# Nanobody substitutions against a bacterial addiction module toxin

The target was a bacterial addiction module toxin.

Target sequence: MWEVLESRLCKRQLKRAPKEVVKQYEAWKEVVQASGPRALRLIPGYRDHALKGEWKGARSSYLTKKWRVLYVVEGDRFEVLVLEVNPHDY

Starting nanobody, numbered sequentially rather than by an antibody scheme: EVQLVESGGGLVQPGGSLRLSCAASGFDLDEYLMSWVRQAPGKGLEWIGRILDPNYKNYNPSLKSLVTISRDNSKNTLYLQMNSLRAEDTATYYCARSEGIRGPMDYWGQGTTVTVSS

Structure prediction before any mutation:
């Protein structure tokens, strides 16, 4: 079973996020916890992908059209650290 | 009121080490992305690195071997450890806060000046 850890930043952002985003995030967490982060790539709606450039090593999934979850995987410990849940529209 | 105050700058000899501090007030450091940036005389801003979580830090690749970013949440203070200092490291050093990972830096300190000279 995989563990999902949350940064203090993402916790702050989730408190301010729309209810629909929080619901989608909870569903996303359940997929990771039950099946691991690689399962996210099998769900087309997440459009899960690796980030490039200065954020290399992190990954992103869509929660809604505007909102993303950014995370890193510690495979050796079966852990995912959620870095941020925030709107992509900058 | 959000404030960031850098300290610990000064004159240091080449090859020396120095630790800079950034004391934060009005917010908790561990809830934001925190960055160090420097500006050498007559030059533009140069990003040094950032910290979001003890397990998530990013550094400018050209500086990675020379610097370490850390924080002490009990003192609400961000640190920059610099080693093997060279004349080109002479600059004003700033800490900055960002709302999110790809968001703008919205609060900056006043800066602390480091001079590396024989």
């Amino acid at each position: 079973m995989w563990e999902v850890l949350e940064s203090r930043l993402c916790k702050r952002q989730l408190k301010r996020a729309p209810k629909e985003v929080v619901k989608q995030y909870e569903a996303w967490k359940e997929v990771v916890q039950a099946s691991g982060p690689r399962a996210l790539r099998l769900i087309p709606g997440y459009r899960d992908h690796a980030l490039k450039g200065e954020w290399k090593g992190a990954r992103s999934s869509y929660l809604t059209k505007k909102w993303r979850v950014l995370y890193v995987v510690e495979g050796d410990r079966f852990e995912v650290l959620v870095l941020e849940v925030n709107p992509h529209d900058y | 009121e959000v404030q960031l105050v850098e300290s610990g700058g000064g004159l240091v000899q080449p090859g020396g080490s120095l630790r800079l501090s950034c004391a934060a007030s009005g917010f908790d450091l561990d809830e934001y992305l925190m960055s160090w940036v420097r500006q050498a005389p007559g030059k533009g801003l140069e990003w040094i690195g950032r910290i979001l979580d003890p397990n998530y830090k990013n550094y400018n690749p050209s500086l990675k071997s020379l610097v370490t970013i850390s924080r002490d949440n009990s003192k609400n203070t961000l640190y920059l450890q610099m080693n093997s200092l060279r004349a080109e490291d002479t600059a004003t050093y700033y800490c900055a806060r960002s709302e999110g990972i790809r968001g703008p830096m919205d609060y900056w300190g006043q800066g602390t000046t480091v001079t590396v000279s024989s």

All structures and binding changes were computed predictions, not laboratory measurements.

## 1. R102->L

Mutant R102->L had a predicted affinity similar to that of the starting design, which remained the reference, or best design so far. Both side chains at this CDR3 position rested against target W55, suggesting that the contact did not need a positive charge.

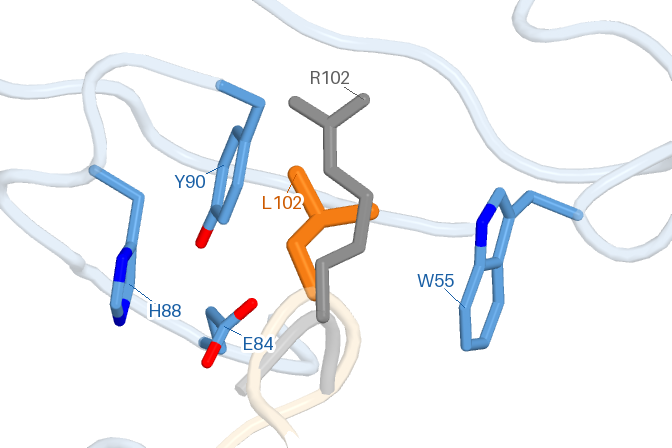
R102->L near target W55, E84, H88 and Y90, with the old side chain gray, the new one orange and target residues blue. Only one of the repeated predictions is pictured each time, with dashes for its possible hydrogen bonds; the description keeps to bonds found in a majority of the models.

## 2. I101->R

For I101->R, predicted affinity improved, and this mutant became the reference. In CDR3, isoleucine had touched target W55, L70, L83 and E84. Arginine kept the W55 contact and the backbone hydrogen bond to E84, and exchanged the other packing for target L51. Binder L52 also gained target W55 and E84, and binder D53 gained S7. Arginine's long aliphatic stem may have fitted this largely nonpolar patch better.

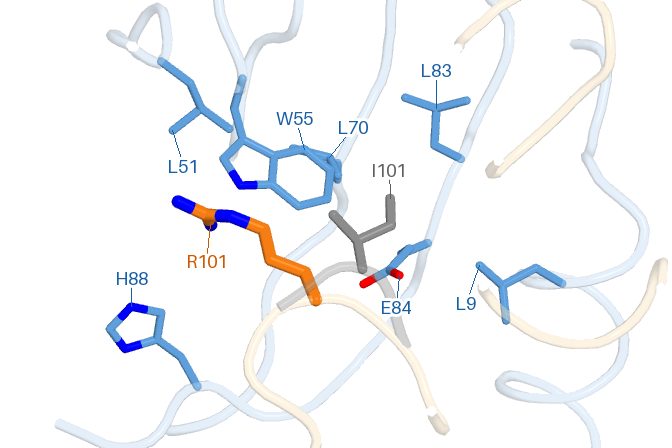
I101->R among target L51, W55, L70, L83 and E84.

## 3. L52->T

The binder with L52->T matched the reference in predicted binding and was not kept. This CDR2 leucine had contacted target L9, W55, L83 and E84, whereas the smaller, polar threonine reached only L83. Binder E31 and D53 also lost packing, but new contacts from binder L33, W47 and R50 to target E54 and W55 may have compensated.

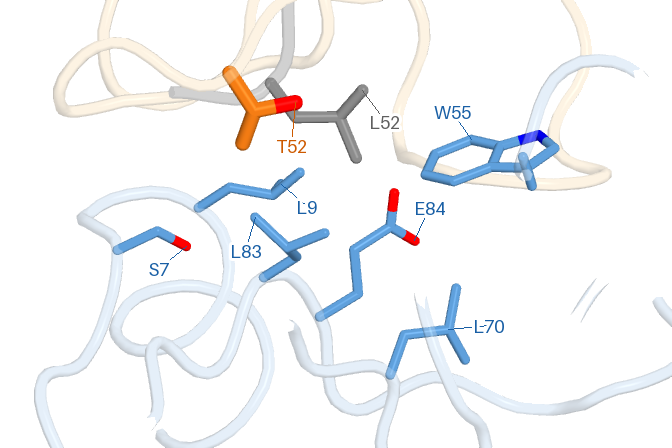
L52->T beside target L9, W55, L83 and E84.

## 4. R50->Y

R50->Y brought neither gain nor loss in predicted binding, so arginine stayed. Tyrosine traded this CDR2 position's salt bridge with target E54 for a hydrogen bond to the E54 backbone, while still lying against target W55. Either way of engaging E54 apparently served.

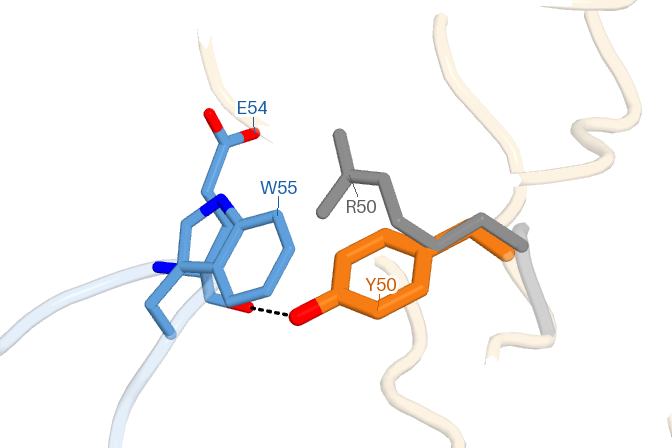
R50->Y with target E54 and W55.

## 5. G103->A

G103->A produced tighter predicted binding than the reference and was carried forward. Glycine had made no consistent target contact. Alanine just grazed target Y90, and binder W47 gained a contact with target E54. These small additions hardly explained the result; alanine may also have steadied CDR3 by restricting its backbone.

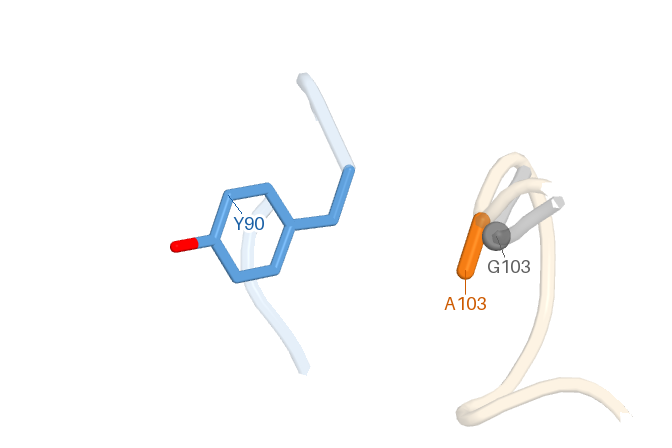
G103->A next to target Y90.

## 6. D30->Y

Mutant D30->Y showed similar predicted affinity, leaving the reference unchanged. Tyrosine in CDR1 still leaned on target R8, but the salt bridge to it and a backbone hydrogen bond with target L9 disappeared, as did binder D28's bridge to R8. A new contact between binder E99 and target Y90 may have offset some of the losses.

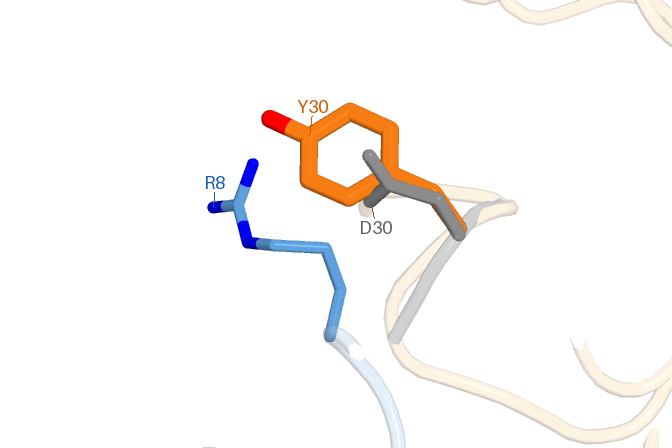
D30->Y beside target R8.

## 7. L52->V

With L52->V, computed affinity rose, giving a new reference. Valine retained target W55 and L83 but gave up L9 and E84, so added contacts could not explain the gain. A compact, wholly nonpolar side chain possibly fitted best, since the similarly shaped but polar threonine had brought no benefit.

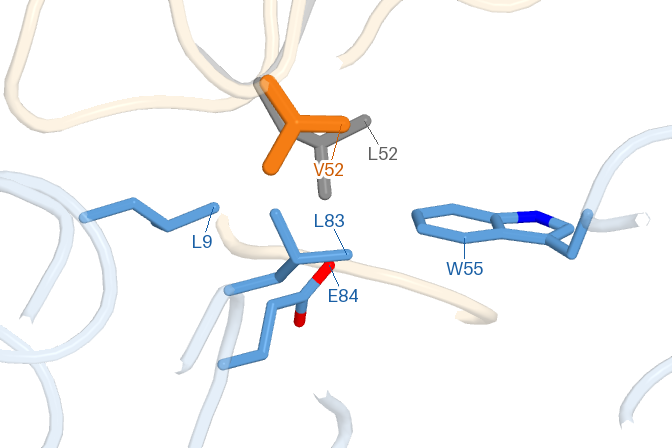
L52->V among target L9, W55, L83 and E84.

## 8. Y32->G/N58->W

The binder with Y32->G/N58->W was predicted to underperform the reference and was dropped. Glycine removed the CDR1 ring that had rested on target R12. In CDR2, asparagine had touched target E54 and hydrogen-bonded to its backbone; tryptophan instead met target W55, L83 and the K56 backbone. Binder V52 lost target W55, and binder D53 shifted from target S7 and L81 to R8. Either substitution could have been responsible.

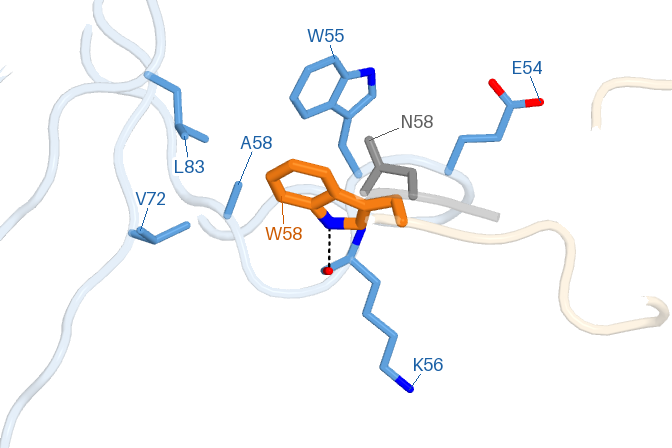
N58->W near target E54, W55, K56 and L83.

## 9. Y56->K

Y56->K was rejected, with far worse predicted binding. The CDR2 tyrosine had covered target W55, A58, V72 and L83 and hydrogen-bonded to the backbones of target W55 and K56. Lysine kept only V72, L83 and the bond to target K56. A slender, charged chain was probably a poor replacement for a broad ring on this hydrophobic surface.

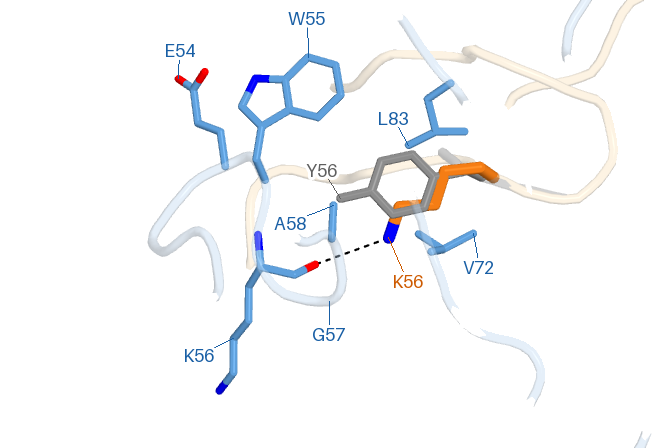
Binder Y56->K with target W55, K56, A58, V72 and L83.

## 10. D28->R/R102->L

Compared with the reference, D28->R/R102->L gave equivalent predicted binding and was not adopted. In CDR1, R28 lost aspartate's salt bridge to target R8 and found no stable partner. Binder R102 had by now settled against target H88, and leucine touched both H88 and Y90. The two effects may have been small or may have cancelled.

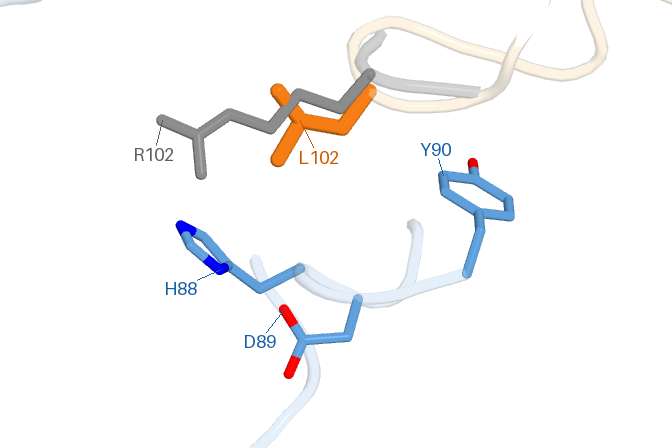
R102->L beside target H88, D89 and Y90.

## 11. D28->Q

Mutant D28->Q had about the same predicted affinity as the reference, so aspartate remained. Neutral glutamine lost the salt bridge and only brushed target R8. That bridge seemed dispensable, perhaps because binder D30 and E31 supplied other negative charges nearby.

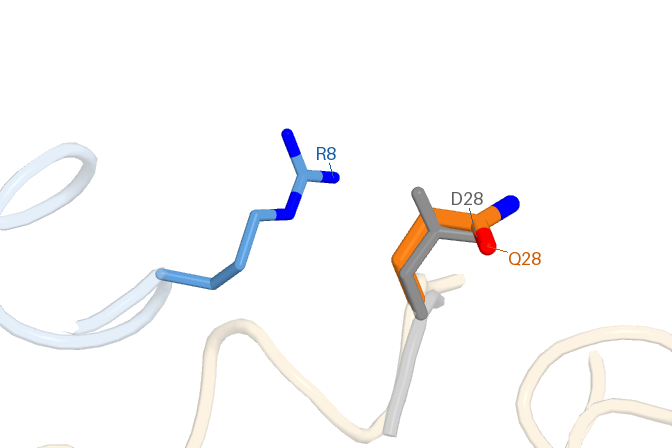
D28->Q near target R8.

## 12. Y32->D

For Y32->D, predicted affinity declined sharply, and tyrosine was retained. Aspartate replaced the ring's packing against target R12 with a salt bridge, while binder E99 lost its own bridge to R12. The new charge pair thus appeared merely to displace an existing one, at the cost of an aromatic contact well suited to arginine's flat, cationic tip.

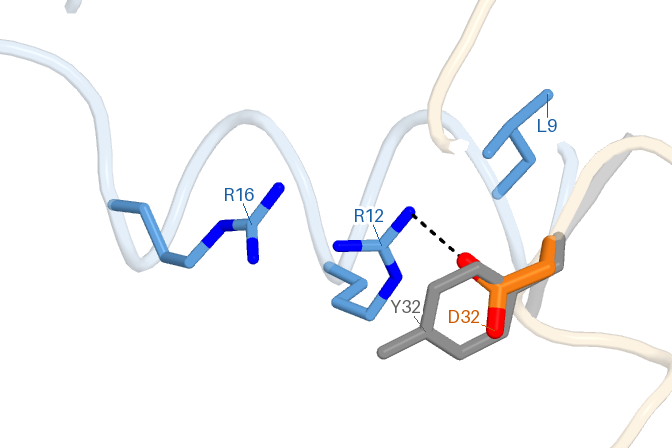
Y32->D with target L9, R12 and R16.

## 13. V52->L/R102->K

The binder with V52->L/R102->K fell short of the reference in predicted binding and was discarded. Leucine gained target L9 and E84 but lost L83, and binder D53 lost target S7. Lysine kept target H88 and added Y90. The earlier advantage of valine made position 52 the likelier cause, although lysine was not tested alone.

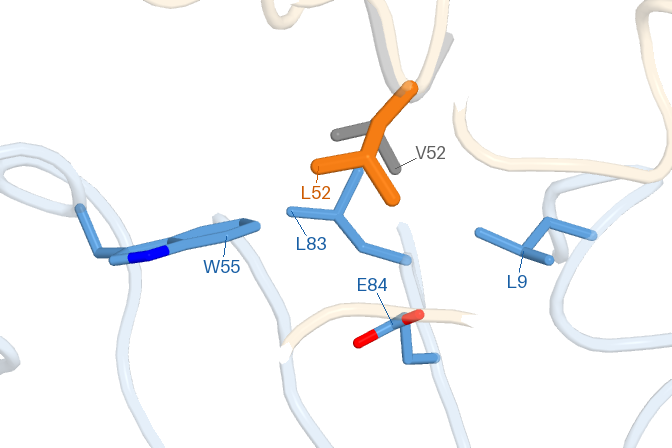
V52->L among target L9, W55, L83 and E84.

## 14. L33->I/N55->R

L33->I/N55->R was a keeper, predicted to bind better, and became the reference. In CDR1, isoleucine preserved leucine's contact with target W55 and added L9. In CDR2, arginine lay against target L81, which asparagine had scarcely reached. The extra packing plausibly outweighed the loss of binder E99's salt bridge to target R16, but neither substitution could be credited separately.

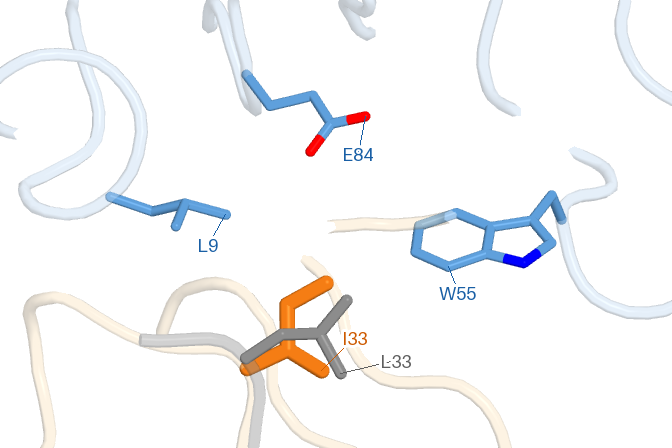
L33->I beside target L9, W55 and E84.

## 15. E31->D/R101->L

E31->D/R101->L produced much looser predicted binding than the reference and was set aside. The shorter D31 kept its salt bridge to target R8 and backbone hydrogen bond to R12, but no longer packed against either. L101 exchanged target L51 for packing against E84, and binder I33 lost target W55. Reduced reach at either substituted position may have mattered.

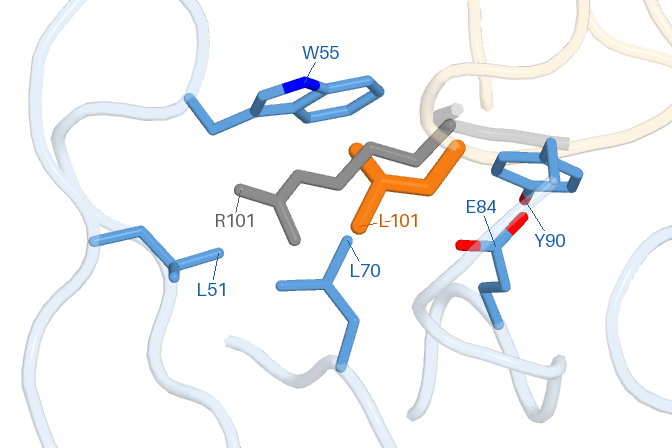
R101->L among target L51, W55, L70 and E84.

## 16. Y56->W

Mutant Y56->W was similar to the reference in predicted affinity and was not taken forward. Tryptophan lost both hydrogen bonds to the target backbone, yet covered target W55, A58, V72 and L83 and added G57. Set beside the lysine result, this suggested that aromatic coverage mattered more than those bonds.

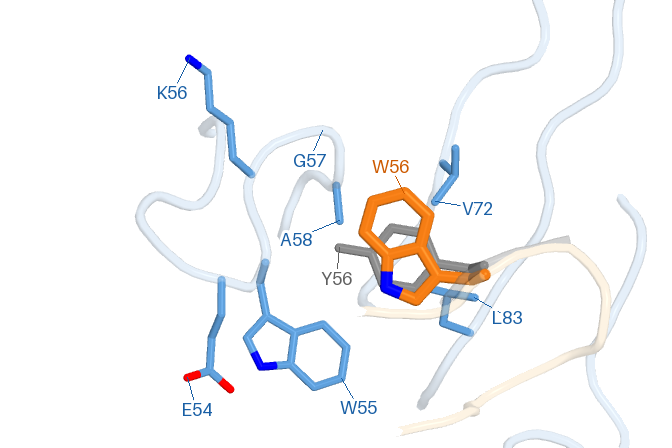
Binder Y56->W with target W55, G57, A58, V72 and L83.

## The final design and what the target favored

The best design carried L33->I/L52->V/N55->R/I101->R/G103->A. It was predicted to bind far better than the start, with a confidently modelled interface.

Final sequence: EVQLVESGGGLVQPGGSLRLSCAASGFDLDEYIMSWVRQAPGKGLEWIGRIVDPRYKNYNPSLKSLVTISRDNSKNTLYLQMNSLRAEDTATYYCARSEGRRAPMDYWGQGTTVTVSS

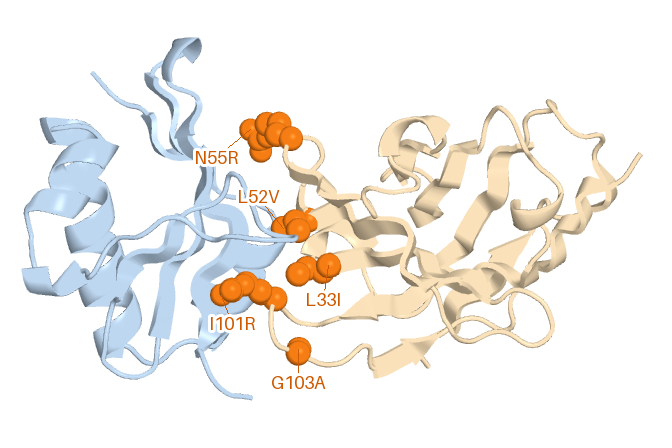
The whole final complex, with the target pale blue, the binder pale orange and side chains that differ from the start as orange spheres.

The predictions favored covering the hydrophobic surface around target W55 and L83 with an aromatic ring at binder position 56, a compact valine at 52, and a long arginine at 101 that reached target L51. Alanine was preferred to glycine at binder position 103, and binder I33 and R55 helped as a pair. At the basic helix bearing target R8 and R12, the favored arrangement was binder Y32 against R12, with acidic residues such as E31 nearby.

Binder positions 28, 30, 50 and 102 each tolerated a loss of charge, so those individual charges seemed less important than good packing. The predictions argued most strongly against lysine at 56, aspartate at 32 and the pair E31->D/R101->L, and also disfavored Y32->G/N58->W and V52->L/R102->K.